# Side-chain swaps in a minibinder against ribosomal protein mL45

The target is large ribosomal subunit protein mL45.

Target sequence: MIELVIYALLAAFVFSRLYNSLGRSTSLNLKKLTSVLDISQVREDVVENIEDYIDSNDKDPIKATYEQILQKNKDFSISHFMEGSGVVFELIIKYFNQGNLSQLKPLLDKDLYNNFAGKIKQRKEIYESIIVSIVSQKILEIKLVKNVVFIAVYFLSEQINFVKNDKGDVISGSTSTINKVEDVWQFKKNVTSSNPSWLLTSINYKKADDSKTNGKYN

Starting binder sequence: SMTLREFIRRYRDFVKANPNPDPEQYREFVRQIPEDDFPKYLDLFRIFKQLHKLLGAEKLLKILDALE

All structures and effects described here come from a structure prediction model, and real binding may differ.

1. The first candidate makes two swaps in the binder, Leu4Gln and Pro39Lys. Leu4, in helix 1, has no consistent contact with the target, while Pro39, in helix 3, rests against target Thr175. With both swaps in place, predicted binding rises sharply. Gln4 only grazes target Ser21, but Lys39 lies against target Phe162, and binder Glu35 gains hydrogen bonds to target Ser174 and the Thr175 backbone. Lysine's long hydrocarbon stem may suit the aromatic ring, though neither swap can be credited alone. This becomes the working design.

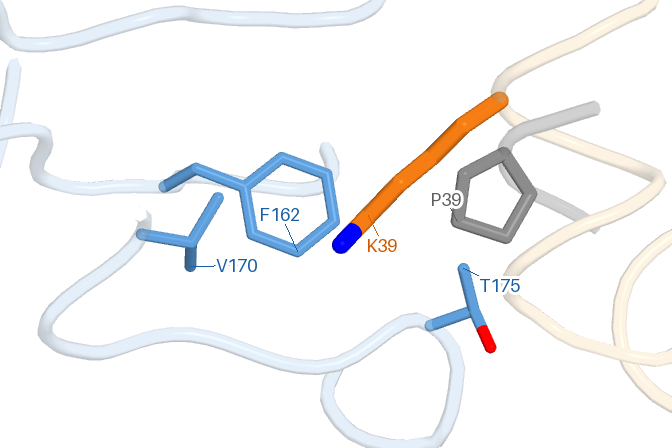
Pro39Lys near target Phe162, Val170 and Thr175, with the old side chain gray, the new one orange and target residues blue. These views use one predicted model apiece and draw its polar contacts as dashes; a bond that most other predictions lack is treated as absent in the text.

2. Val30Ser changes a helix 2 residue that touches target Val132. If this swap is made, the binder is expected to bind much worse. The model cannot place the variant reliably, so there are no new contacts to read. A small polar serine probably covers this hydrophobic strand poorly. Val30 stays.

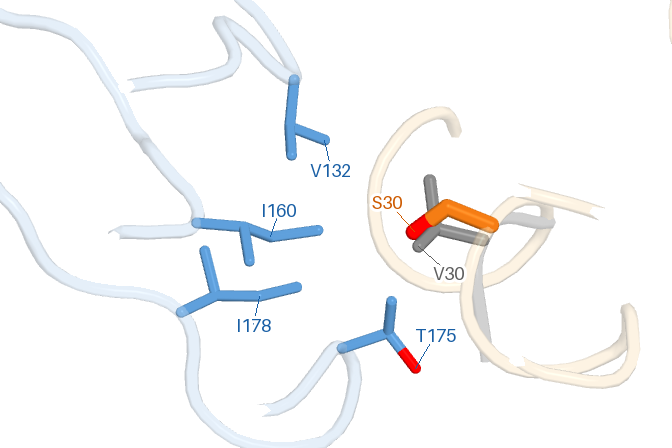
Val30Ser laid onto the earlier pose, with target Val132, Ile160, Thr175 and Ile178.

3. Next come Arg5Ser and Leu44Trp. Arg5, in helix 1, has no regular target partner, and Leu44, in helix 3, just brushes target Leu18. The modelled interaction loses much of its strength against the working design. Ser5 also stays clear of the target, while Trp44 reaches target Leu22. Tryptophan may be too bulky here, or Arg5 may help the binder's own fold; the contacts do not decide it. Both swaps are dropped.

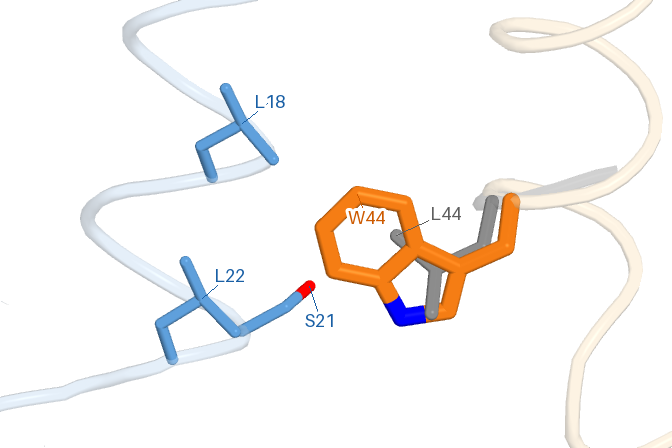
Leu44Trp with target Leu18, Ser21 and Leu22.

4. Lys49Phe replaces a helix 3 lysine that forms a salt bridge with target Glu90, hydrogen bonds to the backbone of target Ile131 and leans on target Val132. With phenylalanine in place, predicted binding falls steeply, and no dependable binding arrangement emerges. The ring has neither a charge nor a hydrogen-bond donor, so it likely leaves both polar partners unsatisfied. Lys49 is kept.

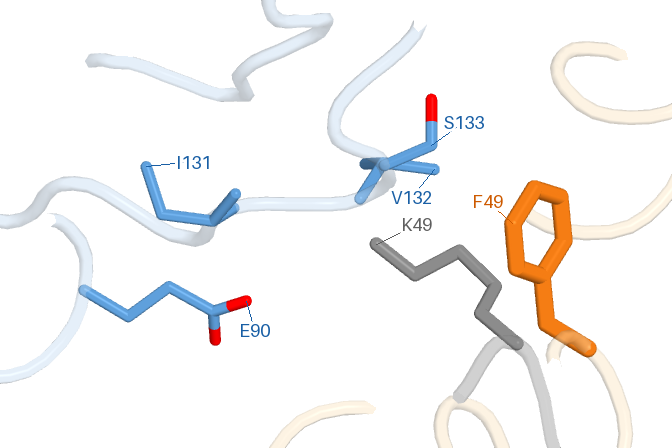
Lys49Phe with target Glu90, Ile131, Val132 and Ser133.

5. Glu35Arg reverses a charge in helix 3, where Glu35 hydrogen bonds to target Ser174 and Thr175, including the Thr175 backbone. If this swap is made, the binder is predicted to bind far worse, and its position on the target becomes uncertain. Glutamate accepts hydrogen bonds whereas arginine donates them, which probably makes arginine a poor match for this loop. Glu35 stays.

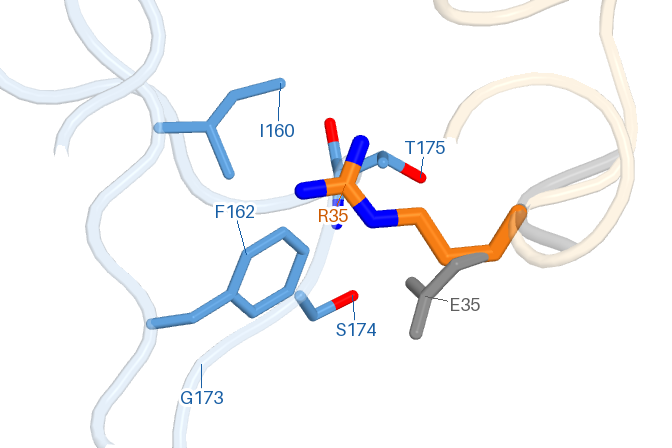
Glu35Arg laid onto the earlier pose, with target Phe162, Gly173, Ser174 and Thr175.

6. Arg31Gln alters a helix 2 residue that only skims target Thr175 and Ile178. The interaction made by this variant gains predicted strength over the working design. Gln31 hydrogen bonds to the Thr175 backbone and settles against Ile178. Elsewhere, binder Ile47 and Phe48 pick up target Leu18, while binder Val30 leaves target Val132. The shorter, neutral amide seems to fit this loop more closely than arginine does. The swap joins Gln4 and Lys39 in the working design.

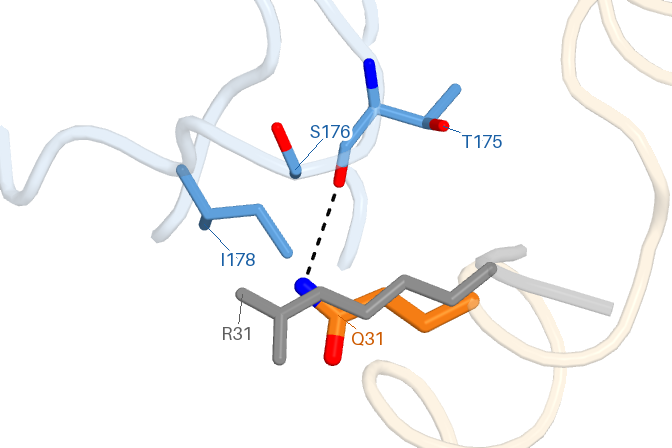
Arg31Gln with target Thr175, Ser176 and Ile178.

7. Phe45Trp enlarges a helix 3 ring that lies on target Ile130 and Val132. With tryptophan in place, computed binding drops a long way. Trp45 keeps Val132 and adds a hydrogen bond to the target Ile131 backbone, but loses Ile130. The bonds from binder Gln31 to target Thr175 and from binder Glu35 to target Ser174 also disappear. The larger ring may seat the binder differently, at a cost the new bond cannot repay. Phe45 is retained.

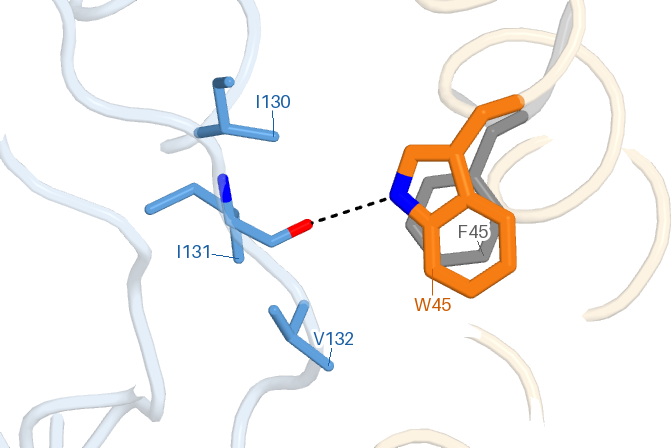
Phe45Trp with target Ile130, Ile131 and Val132.

8. This candidate pairs Leu54Gln with Lys59Gln. Leu54, in helix 3, nestles among target Tyr7, Leu10, Ala11, Val14 and Val87, and its backbone bonds to that of target Arg43. Lys59, in helix 4, hydrogen bonds to target Gln41. If both swaps are made, the binder is expected to bind much more weakly. Gln54 only brushes Tyr7 and Leu10, and Gln59 gives up Gln41 for a faint touch on target Val36. A polar amide likely suits the hydrophobic pocket badly, but either swap could contribute. Neither is kept.

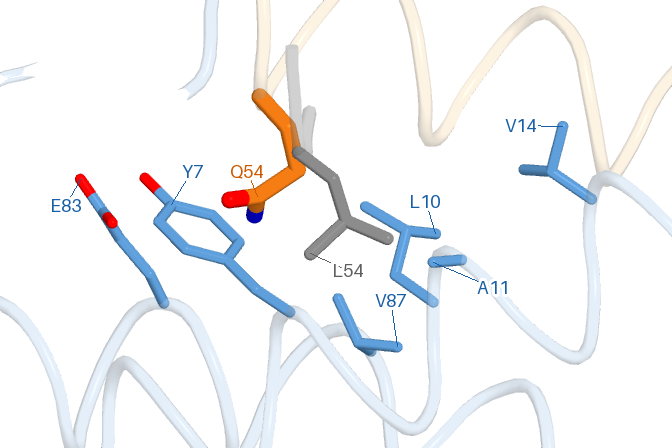
Leu54Gln with target Tyr7, Leu10, Ala11, Val14 and Val87.

9. Lys49Arg keeps the positive charge at the position that engages target Glu90, Ile131 and Val132. The modelled interaction is far weaker than the working design's. Yet Arg49 preserves the salt bridge and the backbone hydrogen bond, so its own contacts do not explain the result. Farther away, binder Val30, Gln31 and Glu35 lose contacts with target Ser174 or Thr175, which may matter more. The working design keeps lysine.

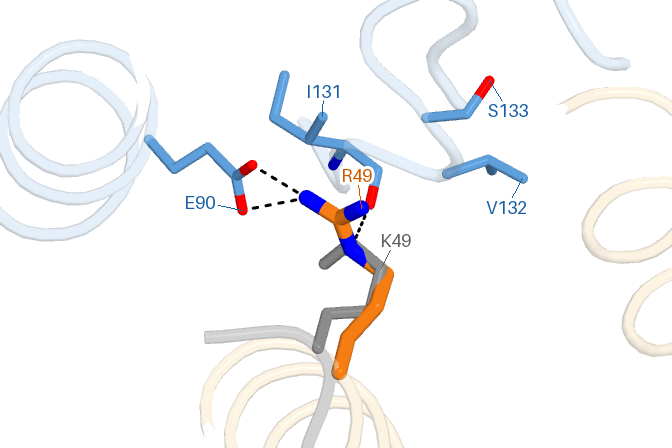
Lys49Arg with target Glu90, Ile131, Val132 and Ser133.

10. Arg46Glu reverses another helix 3 charge. Arg46 forms a salt bridge with target Glu128, hydrogen bonds to the target Ser129 backbone and lies alongside target Lys94. With glutamate in place, predicted binding stays about level. Glu46 loses the first two partners but forms a salt bridge with Lys94, as binder Asp43 now does too. With both charges nearby on the target, one pairing can apparently replace another. Without a gain, Arg46 stays.

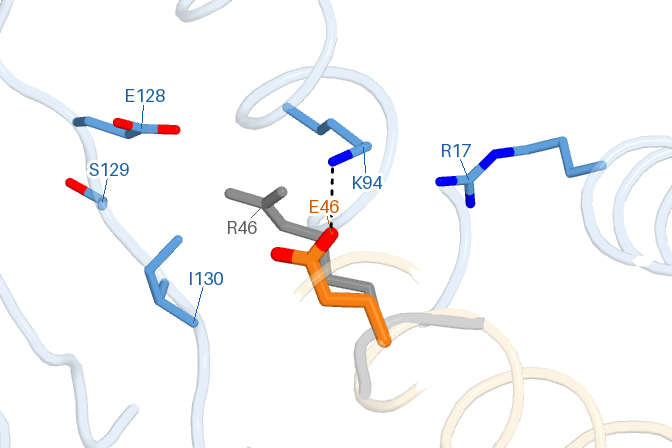
Arg46Glu with target Lys94, Glu128, Ser129 and Ile130.

11. Here Asp43Glu accompanies Leu54Gln. Binder Asp43, in helix 3, makes only glancing contact with target Ser21 and Lys94, while Leu54 fills the pocket around target Leu10 and Val14. If these swaps are made, the binder is predicted to bind far worse. It moves to a different position, with Glu43 grazing target Leu18 and Gln54 finding no lasting partner. Both candidates containing Gln54 fare badly, which suggests that leucine anchors this end, although neither isolates the swap. The pair is set aside.

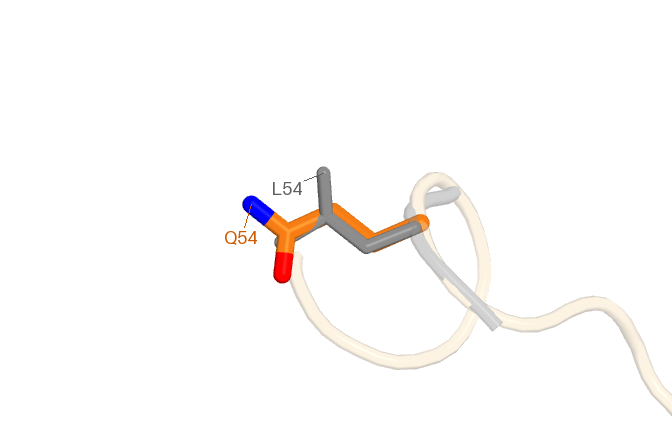
Leu54Gln, with the old binder laid onto the new pose and no target residue close enough to draw.

12. Asp43Glu is now combined with Lys49Arg. Asp43 sits at the edge of contact with target Ser21 and Lys94, and Lys49 links target Glu90 and Ile131. The computed interaction roughly keeps the strength of the working design. Arg49 holds lysine's partners, and the longer Glu43 forms salt bridges with target Arg17 and Lys94. Since Lys49Arg alone fares much worse, Glu43 appears to compensate in this setting, perhaps through those bridges. The working design is unchanged.

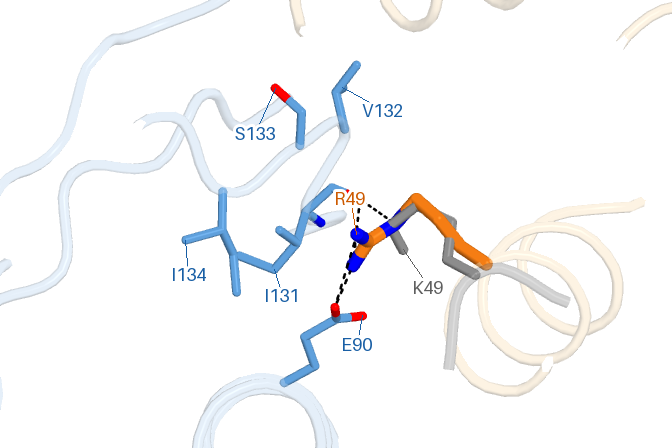
Lys49Arg with target Glu90, Ile131, Val132, Ser133 and Ile134.

13. Leu55Asp puts an acid in helix 3 where leucine touches target Val42. With this swap in place, predicted binding falls. Asp55 has no stable contact with the target, and nearby binder Gln50 loses its hydrogen bond to target Arg17, while binder Lys53 loses contacts with target Tyr7 and Glu83. A short, charged side chain probably cannot replace the nonpolar contact, and its neighbours loosen as well. Leu55 stays.

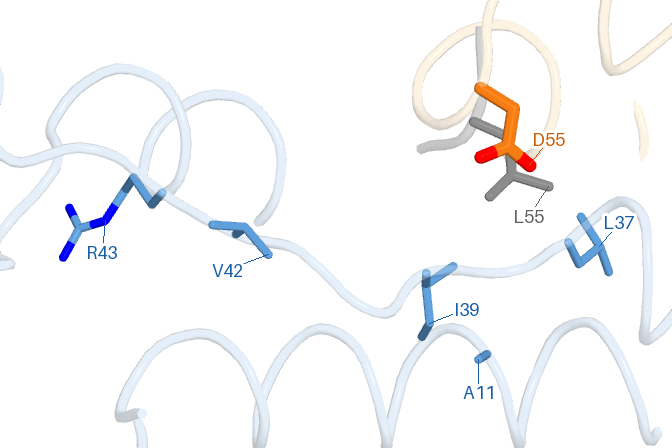
Leu55Asp with target Ala11, Leu37, Val42 and Arg43.

14. Pro23Leu and Leu67Phe change distant parts of the binder. Pro23, in helix 2, touches target Val135, and Leu67, in helix 4, sits among target Leu18, Leu22 and Leu28. If both swaps are made, the binder is expected to bind much worse, and the model finds no convincing placement. Phenylalanine may crowd the leucine cluster, or losing proline may disturb helix 2; the two effects cannot be separated. Both are discarded.

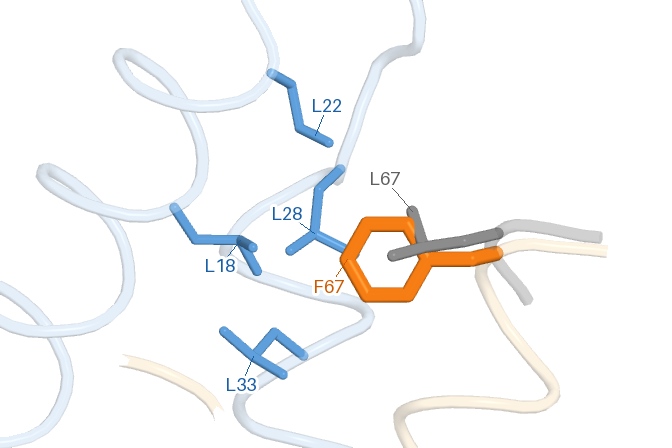
Leu67Phe with target Leu18, Leu22, Leu28 and Leu33.

15. Pro34Ile is tried with Asp43Glu. Pro34 lies in a binder loop without a regular target contact, and Asp43 lightly touches target Ser21 and Lys94. The predicted interaction loses a great deal of strength against the working design. Ile34 meets target Ser176 and Glu43 again bridges to target Arg17 and Lys94, but binder Val30, Gln31 and Glu35 lose contacts with target Ser174 or Thr175. Proline may hold the binder loop in a useful shape, though its role is not isolated. Neither swap is carried forward.

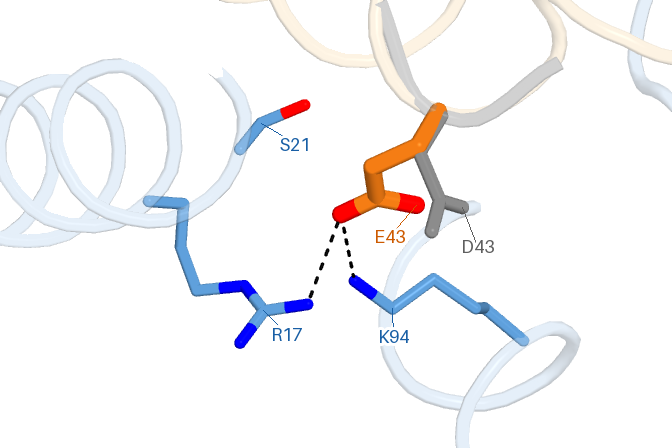
Asp43Glu with target Arg17, Ser21 and Lys94.

16. Phe45Ile exchanges the ring covering target Ile130 and Val132 for a branched aliphatic side chain. With isoleucine in place, modelled binding falls sharply, and the binder cannot be positioned with confidence. Isoleucine is hydrophobic too, so the site probably depends on phenylalanine's size and flat shape. Phe45 remains.

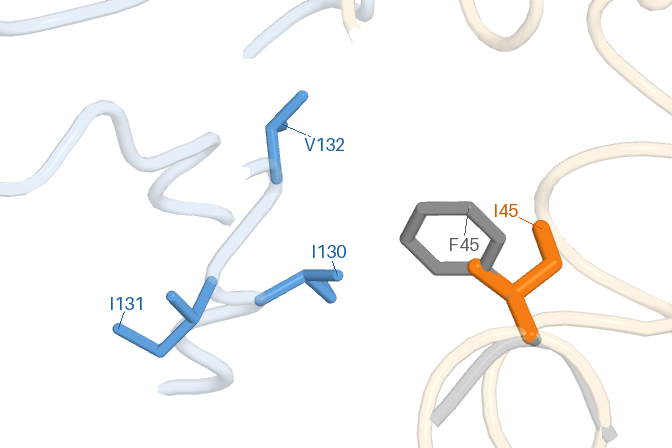
Phe45Ile laid onto the earlier pose, with target Ile130, Ile131 and Val132.

17. Phe45Ala cuts the same side chain, lying over target Ile130 and Val132, down to a methyl group. If this swap is made, the binder is predicted to bind far worse, again with no reliable placement. Alanine likely leaves a gap over the strand. Together with tryptophan and isoleucine, this points to a close fit for phenylalanine, which is kept.

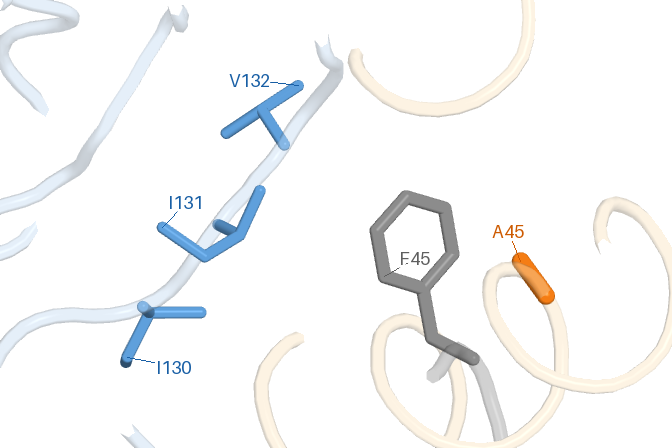
Phe45Ala with target Ile130, Ile131 and Val132.

The best design overall is candidate 6, carrying Leu4Gln, Arg31Gln and Pro39Lys. It is predicted to bind far better than the starting binder, and its interface is modelled with confidence.

Final binder sequence: SMTQREFIRRYRDFVKANPNPDPEQYREFVQQIPEDDFKKYLDLFRIFKQLHKLLGAEKLLKILDALE

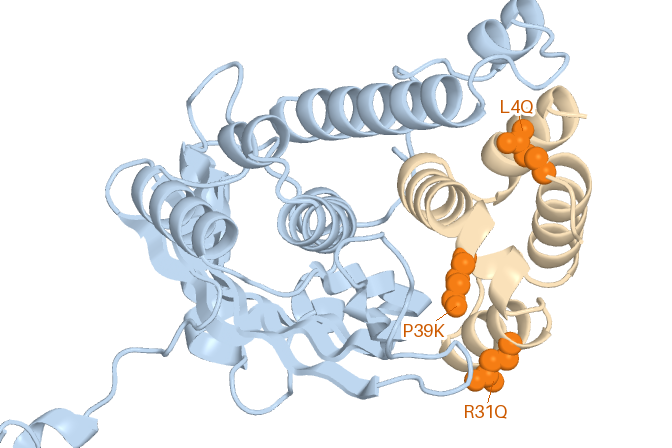
The final complex, with the target pale blue, the binder pale orange and side chains that differ from the start as orange spheres.

Against this target, the predictions favor well-fitted hydrophobic side chains on two surfaces. On the strand bearing target Ile130 and Val132, that means phenylalanine at binder position 45. On the target's helices and the adjoining loop, it means leucine at binder position 55 and probably at 54 and 67, which were changed only in pairs.

The favored polar contacts are specific. Binder Lys49 serves both target Glu90 and the Ile131 backbone, with arginine holding level only alongside Glu43. The target loop at Ser174 and Thr175 suits Gln31 and Glu35, with nonpolar Val30 beside them, and Lys39 against target Phe162 belongs to the pair with the largest predicted gain. Binder position 46 tolerates either arginine or glutamate.

The predictions argue against polar residues at binder positions 30, 54 and 55, against resizing Phe45, and against removing the charge at 49 or reversing it at 35. They also caution against judging a swap by its own new contacts, since several candidates add one while losing hydrogen bonds to the target's Ser174 and Thr175 loop, and are modelled to bind much worse.